# Fitting a minibinder to an S4 domain protein

The target was an RNA-binding S4 domain-containing protein from Alphaproteobacteria, with this sequence: MTPPHPADAEPAHSGQERIRIDQWLWFARFYKSRSLAGRFCAATAIAINGSPVAKPNQSLRVGDIVVLPQGPWQRTVRVLALGTRRGPASEARQLYEEAASPVRRQDGPQWEPLLDDHS

The starting design was a minibinder of 94 residues: ESEERKEAKREIKELVELIKKVAKEKGLDVSFEYDPYDGGDFVVSVMFNNLIINLFVIDDNLKLYARKKDENGRPLSPAQEVTYEELKRIIERQ

Co-folded model of the target and the binder:
């Protein structure tokens, strides 16, 4: 990580580094492969800062809040670090912290089908 | 490369061409983004009219997702997994 540049106080040049969400989910050991993480970004209610993820390559930064389903639970985690690799589980746990207690996923309203297959 | 993966690739090409055709015929907004993964897996992400469409090849299998979006491209729901034929009908009904 490059230290802040003291001569450059321009906020537009001080933007945080970013990682693809599918890569970060893989580094953090939520999924076994990047392609599987990408699929689940499309298939499930994974969200960054309250916005559903539209693409598996969507950017994630330190401090972001990620909401993801895991089994019967919904987890809310804060990104603590982007990581550089998929390391052992102890390293993966350092990439995030629980930002809220896990809650049991509840049955919500069913999404309206894109095709009406019963009428 | 397996026969399943070859077929999945052909189906994605057909869907991309169908989306382009419908968008042109009806004057609908469309954009595509290709994103490869390791092992020959990939996704084509499509913003098409009021839809977000994700066309995956993962582990030799076609995985297709669609959902509605707002005018700024923000998803309005989690995606629905759809079959090839369901997605064709969704595209053609735009």
């Amino acid at each position: 990580m490059t230290p802040p540049h003291p001569a450059d106080a321009e906020p537009a040049h001080s933007g945080q580094e970013r990682i693809r969400i599918d890569q970060w989910l893989w580094f953090a050991r939520f999924y076994k492969s990047r392609s599987l993480a990408g699929r689940f970004c499309a298939a499930t209610a994974i969200a960054i800062n309250g916005s559903p993820v539209a693409k598996p390559n969507q950017s994630l930064r330190v401090g972001d809040i990620v909401v993801l389903p895991q089994g019967p639970w919904q987890r809310t985690v804060r990104v603590l670090a982007l990581g550089t690799r998929r390391g052992p589980a102890s390293e993966a746990r350092q990439l995030y912290e629980e930002a809220a207690s896990p809650v049991r996923r509840q049955d919500g309203p069913q999404w309206e089908p894109l095709l009406d297959d019963h009428s | 490369e397996s026969e399943e993966r070859k077929e999945a690739k052909r189906e994605i090409k057909e869907l991309v061409e169908l989306i382009k055709k419908v968008a042109k015929e009806k004057g609908l907004d469309v954009s595509f983004e290709y994103d490869p993964y390791d092992g020959g897996d990939f996704v084509v992400s499509v913003m098409f009219n009021n839809l977000i469409i994700n066309l995956f090849v993962i582990d030799d299998n076609l995985k297709l997702y669609a959902r509605k979006k707002d005018e700024n491209g923000r998803p309005l729901s989690p995606a629905q997994e759809v079959t090839y034929e369901e997605l064709k009908r969704i595209i053609e009904r735009q």

Every structure and every effect on binding described here came from computation, and none was measured.

The site on the target had a helical part, where Ser35 and Arg39 lay among the small residues Gly38, Ala42 and Ala43. A loop supplied Pro52, Ala54, Lys55, Pro56 and Asn57, while Arg20 and Asp22 added charge. Near its C terminus, the target also offered the hydrophobic side chains of Trp111, Leu114 and Leu115.

The binder met this surface with four strands, the loop that followed them, and its second helix. Each mutant was compared with the parent sequence, meaning the best design at that point, and a substitution was carried forward only if it brought a predicted gain.

## The binder's second helix and second strand

The first substitution, E86Q, was predicted to be neutral. Glu86, in the binder's second helix, had rested against the target's Leu115, and glutamine did the same. The two side chains are close in size and shape, so this contact probably had little use for the negative charge. The parent sequence kept its glutamate.

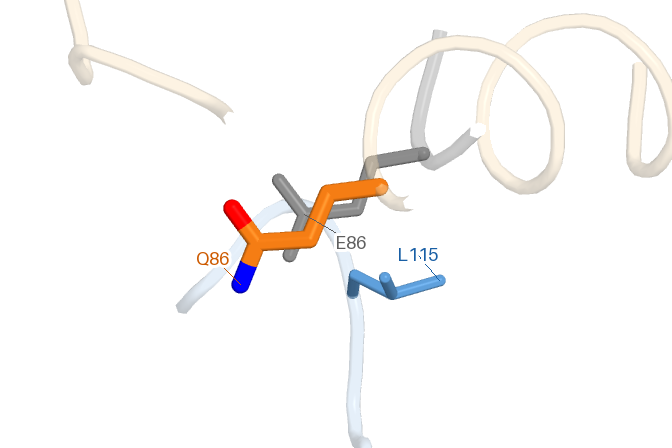
E86Q beside the target's Leu115, with the old side chain in gray, the new one in orange and the target in blue. The close-ups each come from a single predicted structure, whose polar contacts are dashed; the description keeps to bonds found in a majority of the models.

S45T, in the second strand, gave a predicted gain. The binder's Ser45 had only grazed the target's Pro56, whereas threonine lightly touched Lys55 as well. Threonine keeps the hydroxyl and adds a methyl group, and its branched shape suits a strand. With contacts this faint, a steadier strand may have mattered as much as the added surface. This mutant became the parent sequence.

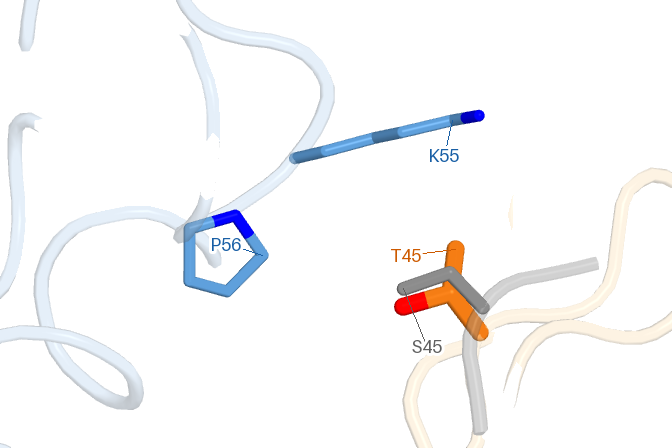
S45T, with the target's Lys55 and Pro56.

## The binder's loop and the strand leading into it

In the binder's loop, A79V brought a large predicted loss. Ala79 had been just within reach of the target's Ala42 and Ala43, and with valine there, the complex could no longer be modelled with confidence. One possible reading was that a side chain carrying two methyl groups did not fit so close to the target's helix.

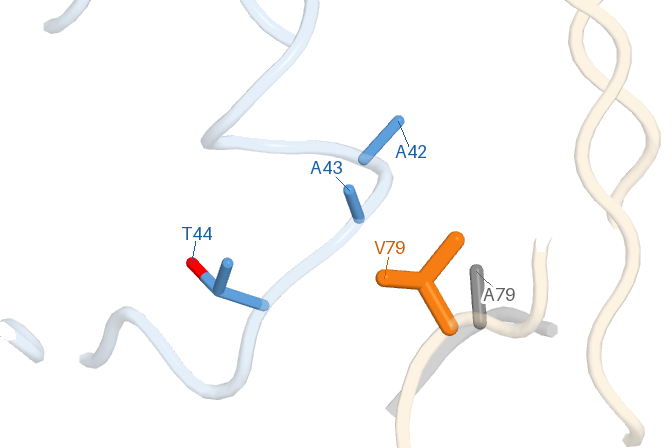
A79V laid onto the parent's pose, with the target's Ala42, Ala43 and Thr44.

The same exchange in the fourth strand, A66V, was predicted to be strongly deleterious. The binder's Ala66 had made only glancing contact with the target's Leu114, and the mutant had no reliable placement on the target. So slight a contact did not explain the result, although the extra bulk might have disturbed the binder's own packing.

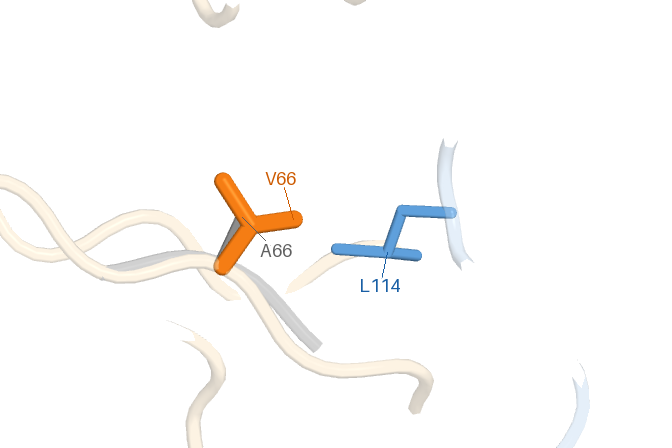
A66V superimposed on the parent's pose, near the target's Leu114.

Back in the loop, a large predicted loss followed P75I. The binder's Pro75 had lain against the target's Pro52 and Ala54, but the isoleucine mutant yielded no trustworthy complex. Isoleucine is amply hydrophobic, so the missing ingredient may have been proline's compact ring, which also restricts the backbone.

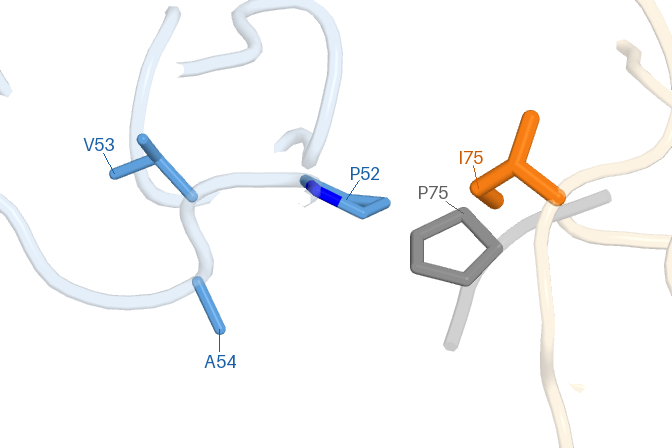
P75I, with the target's Pro52, Val53 and Ala54.

P75Q put a polar side chain at that position and was also predicted to be strongly deleterious. Again, no dependable arrangement replaced the one in which proline met the target's Pro52 and Ala54. Hydrophobic and polar replacements had fared alike, which pointed toward a need for proline's shape. None of these four mutants displaced the parent sequence.

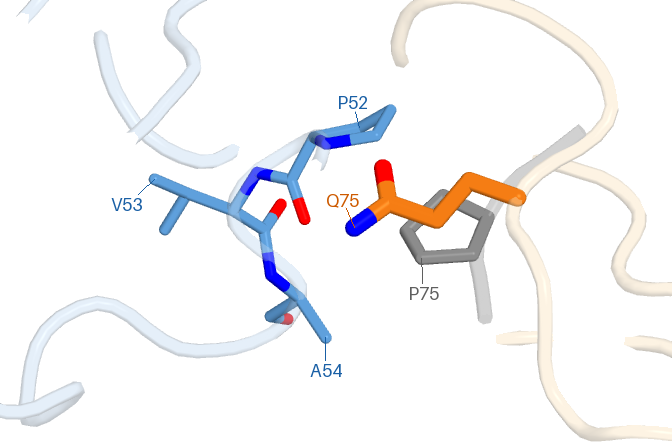
P75Q laid onto the parent's pose, beside the target's Pro52, Val53 and Ala54.

## The first strand and the target's Lys55

E33S produced a large predicted loss. In the binder's first strand, Glu33 had formed a salt bridge with the target's Lys55 and a hydrogen bond to its Asn57. With serine, the binder's position became uncertain. Serine can form hydrogen bonds, but it is short and uncharged, so it presumably could not stand in for the glutamate.

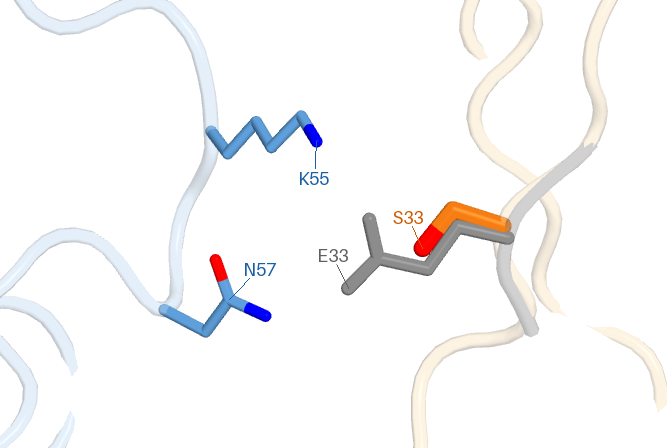
E33S overlaid on the parent's pose, with the target's Lys55 and Asn57.

Removing the side chain altogether, in E33G, was likewise predicted to be strongly deleterious. Glycine had nothing to extend toward the target's Lys55 or Asn57, and no convincing complex emerged. It may also have loosened the strand, but the simplest inference covering both mutants was that the position needed a carboxylate with enough reach. The binder retained Glu33.

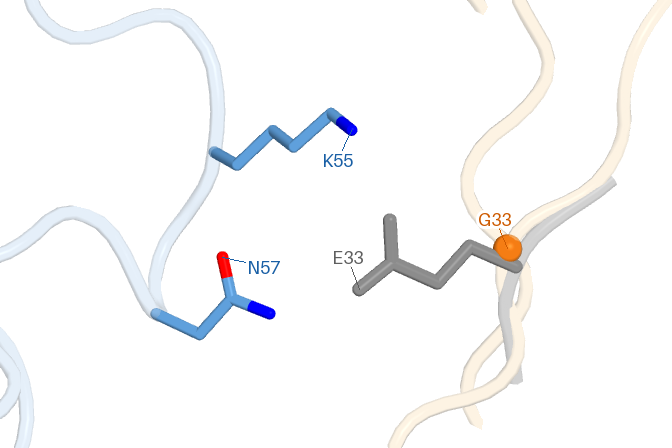
E33G overlaid on the parent's pose, facing the target's Lys55 and Asn57.

## Along the target's helix, from Ser35 to Ala43

K63I, in the fourth strand, was predicted to be beneficial. The binder's Lys63 had held a positive charge close to the target's Arg39, itself positive, whereas isoleucine simply packed against that arginine. The gain probably came from relieving the repulsion while offering a nonpolar surface, since arginine has a hydrocarbon stem as well as a charged tip. Ile63 joined Thr45 in the parent sequence.

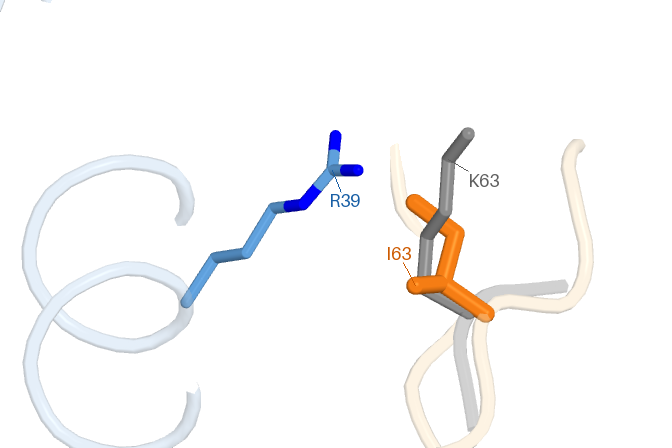
K63I next to the target's Arg39.

Two positions along the strand, Y65F led to a predicted loss. The binder's Tyr65 had formed a hydrogen bond to the target's Arg39 while lying against Arg39 and Ala43. Phenylalanine preserved that packing and also met the target's Ala42, but it had no hydroxyl for the hydrogen bond. Ring contacts apparently could not make up the difference, and tyrosine stayed.

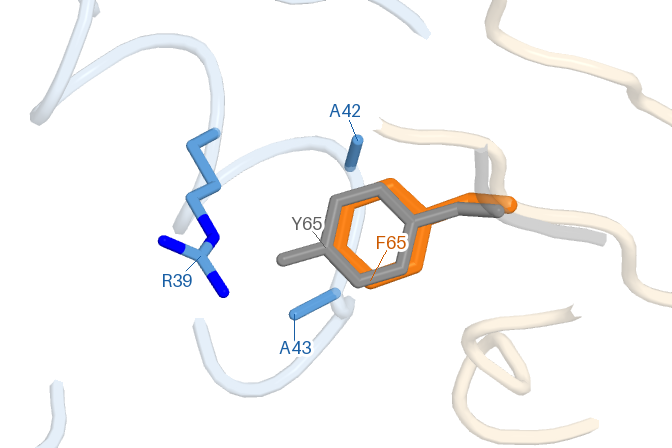
Y65F, with the target's Arg39, Ala42 and Ala43.

A79S, in the binder's loop, yielded a predicted gain. Where alanine had merely brushed the target's Ala42 and Ala43, serine formed a hydrogen bond to the backbone of Ala42 and settled against Ala43. Taken with the earlier valine mutant, this suggested a tight space with room for a small hydrogen-bonding group but not for a branched hydrophobic one. Ser79 was carried forward.

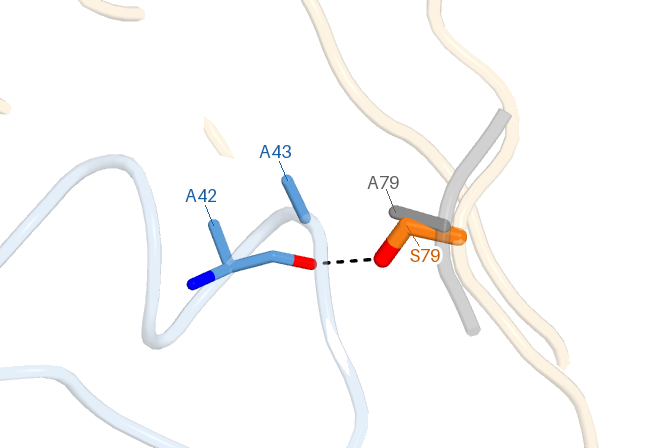
A79S beside the target's Ala42 and Ala43.

In the third strand, F56L was predicted to be beneficial. The binder's Phe56 had covered the target's Gly38, Arg39 and Ala42, and leucine kept Arg39 and Ala42. The surrounding interface shifted as well. The binder's Asp35 and Val43 came against the target's Pro56, and the binder's Asn54 gained a hydrogen bond to the backbone of the target's Ala54.

In exchange, the binder's Asp35 lost a hydrogen bond to the target's Asn57, and the binder's Met47 and Ile58 stopped packing against the target's Lys55 and Arg39, respectively. The smaller side chain may have let the strands seat more comfortably as a whole. Leu56 entered the parent sequence.

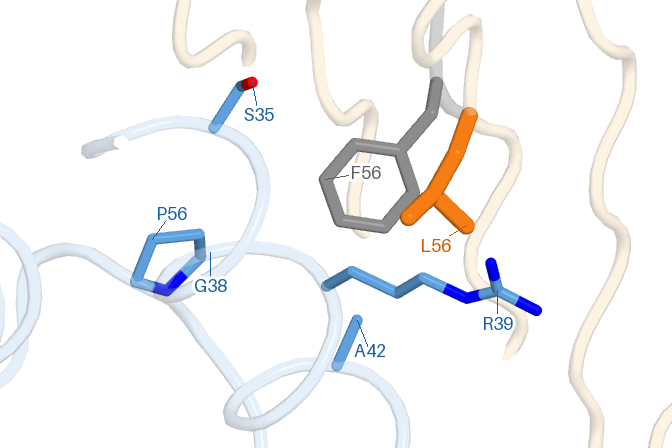
F56L among the target's Ser35, Gly38, Arg39, Ala42 and Pro56.

D41L, in the second strand, came with a large predicted loss. The binder's Asp41 had touched the target's Ser35 and formed a hydrogen bond to it, while leucine leaned on the target's Pro56 instead. Although some new packing appeared elsewhere, the binder's Tyr37 lost both its hydrogen bond and its packing with the target's Asp22. The aspartate seemed to help hold this polar region in register, and it was kept.

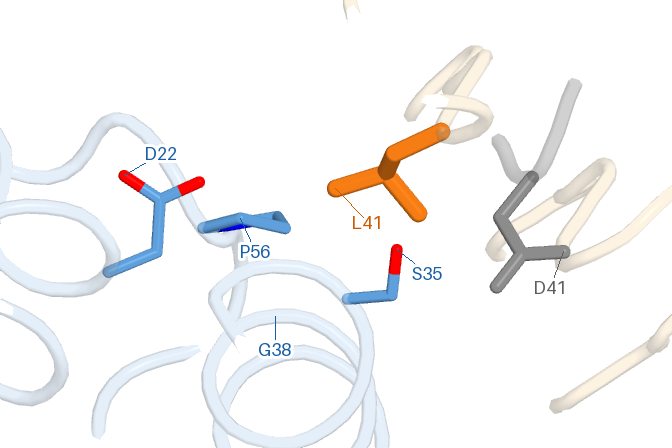
D41L, with the target's Asp22, Ser35, Gly38 and Pro56.

L56V, which shortened the third-strand side chain further, was predicted to be strongly deleterious. Leucine had packed against the target's Arg39 and Ala42, but valine scarcely reached Ala42. The binder's Asn54 and Ser79 lost hydrogen bonds to the target's backbone at Ala54 and Ala43, respectively, and new contacts from the binder's Ile58 and Arg67 evidently did not compensate. Phenylalanine had perhaps been somewhat bulky and valine too short, so the fit appeared to depend on size. Leucine remained.

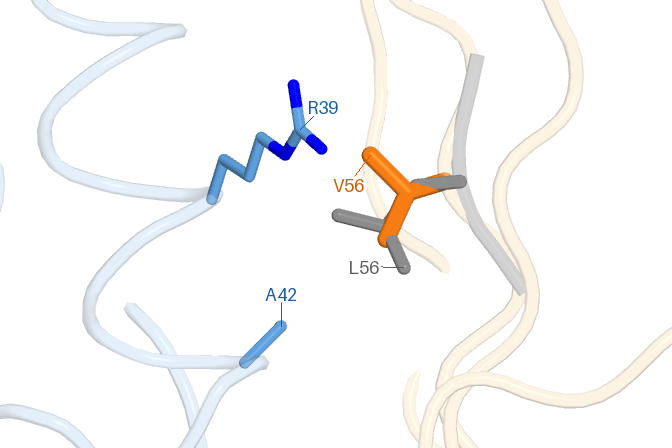
L56V opposite the target's Arg39 and Ala42.

## The fourth strand and the adjoining loop

K68P made no appreciable difference to predicted binding. The binder's Lys68 had rested on the target's Leu114, which proline only skimmed. Meanwhile, the binder's Arg67 gained a hydrogen bond to the backbone of the target's Ala54, and the binder's Gln80 lost its packing with the target's Trp111. Proline often disrupts strands, but it may have been tolerated here because the loop began soon afterward. The substitution was not adopted.

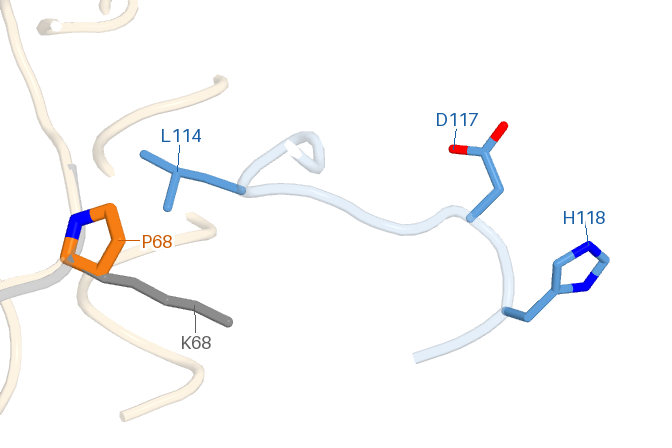
K68P, with the target's Leu114, Asp117 and His118.

For I63W, the result was a large predicted loss. Tryptophan lay against the target's Arg39, as isoleucine had, but the binder's Tyr65 no longer packed against that arginine. In the binder's loop, Pro75 lost contact with the target's Thr44 and Ser79 lost its backbone hydrogen bond with the target's Ala43, although Gln80 gained a bond to the backbone of the target's Glu112. The large ring probably crowded its neighbors, so being uncharged was not enough at this position. The parent sequence kept Ile63.

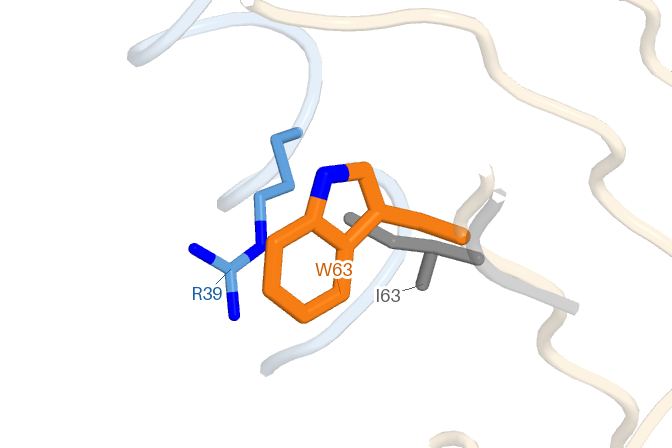
I63W beside the target's Arg39.

Y65Q was predicted to be strongly deleterious. The binder's Tyr65 had been hydrogen-bonded to the target's Arg39 and spread across Arg39, Ala42 and Ala43, whereas glutamine made only faint contact with the alanines. The binder's Leu56 also came away from the target's Ala42, and the binder's Asn54 and Ser79 lost hydrogen bonds to the target's backbone, though Gln80 gained such a bond. Together with Y65F, this suggested that the hydroxyl and the ring both mattered, and tyrosine was again retained.

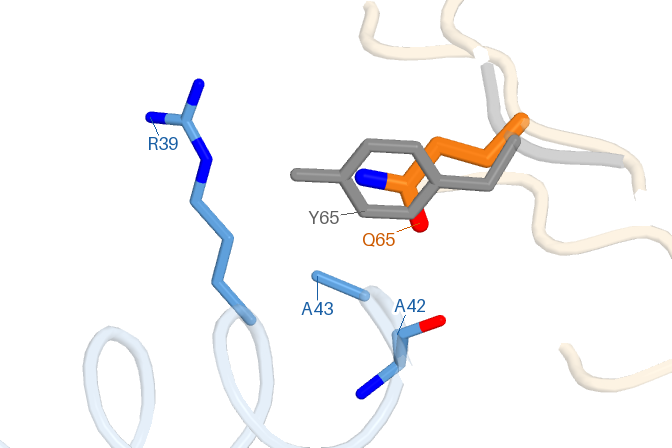
Y65Q facing the target's Arg39, Ala42 and Ala43.

In the loop, P78E was predicted to be neutral. The binder's Pro78 had lightly touched the target's Ala43, Thr44 and Trp111. Glutamate did much the same and also grazed the target's Ala45, while the binder's Arg67 picked up a hydrogen bond to the backbone of the target's Ala54. Neither side chain engaged the target closely, which may explain the tolerance. The parent sequence was unchanged.

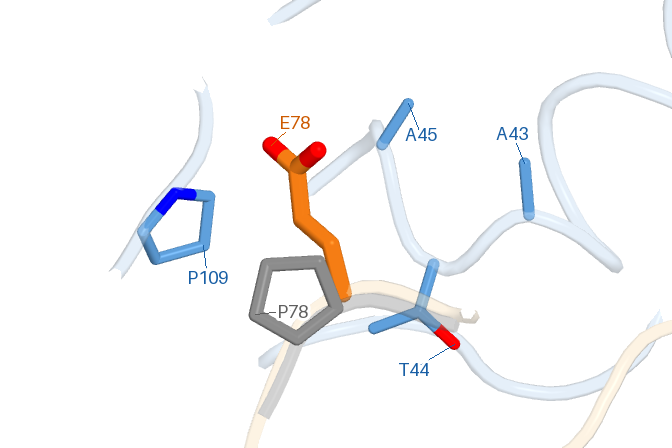
P78E, with the target's Ala43, Thr44, Ala45 and Pro109.

P75D resulted in a predicted loss. In this parent sequence, the binder's Pro75 sat against the target's Thr44 and Ala54, whereas aspartate found no lasting partner. The binder's Arg67, Ser79 and Gln80 made new contacts, but its Ile52 and Asn54 lost theirs with the target's Ala54, and its Asp35 left the target's Pro56. As with isoleucine and glutamine, the likely cost was giving up a compact ring that both shaped the loop and touched the target. Proline stayed.

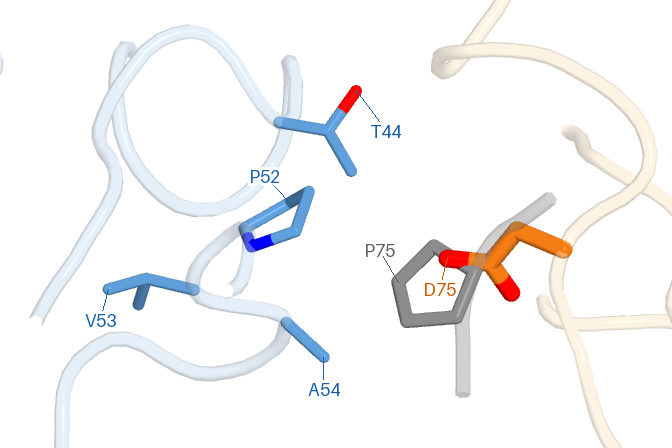
P75D near the target's Thr44, Pro52, Val53 and Ala54.

## The interface as a whole

The best design carried S45T+F56L+K63I+A79S and showed a large predicted gain over the starting design, with a confidently modelled interface.

Its sequence was: ESEERKEAKREIKELVELIKKVAKEKGLDVSFEYDPYDGGDFVVTVMFNNLIINLLVIDDNLILYARKKDENGRPLSPSQEVTYEELKRIIERQ

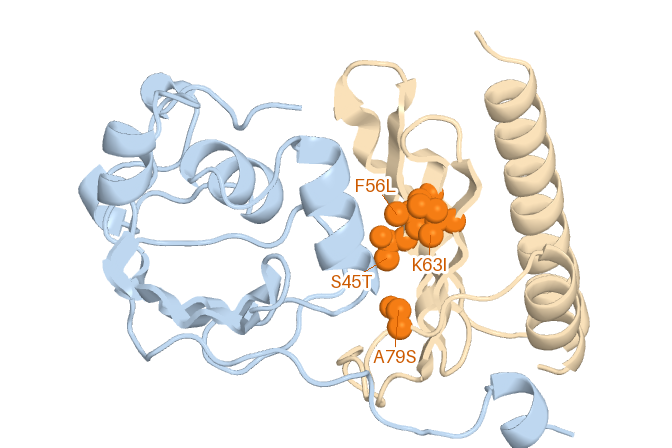
The whole final complex, with the target in pale blue, the binder in pale orange and the side chains of S45T+F56L+K63I+A79S as orange spheres.

Around the target's Arg39, Ala42 and Ala43, the predictions favored binder side chains of carefully matched size. These were leucine at 56, an uncharged and moderately sized residue such as isoleucine at 63, and tyrosine at 65 for both its ring and its hydroxyl. At 79 they favored a small serine that could form a hydrogen bond to the target's backbone.

Along the binder's first two strands, they favored Glu33 opposite the target's Lys55 and Asn57, Asp41 opposite the target's Ser35, and threonine at 45 beside the target's Lys55. In the loop, proline at 75 was preferred to every replacement tried. The binder's Asp35, Tyr37, Asn54, Arg67 and Glu81 also made polar contacts in the final model, but were never substituted. Binder positions 68, 78 and 86, near the target's C-terminal hydrophobic residues, each tolerated the one substitution tried.

The predictions argued against a positive charge or a very large ring at binder position 63, valine at 56, 66 or 79, and giving up the carboxylates at 33 and 41, the tyrosine at 65 or the proline at 75. Overall, they favored a binder that fitted closely around the target's helix without crowding it, with its polar partners kept in place on either side.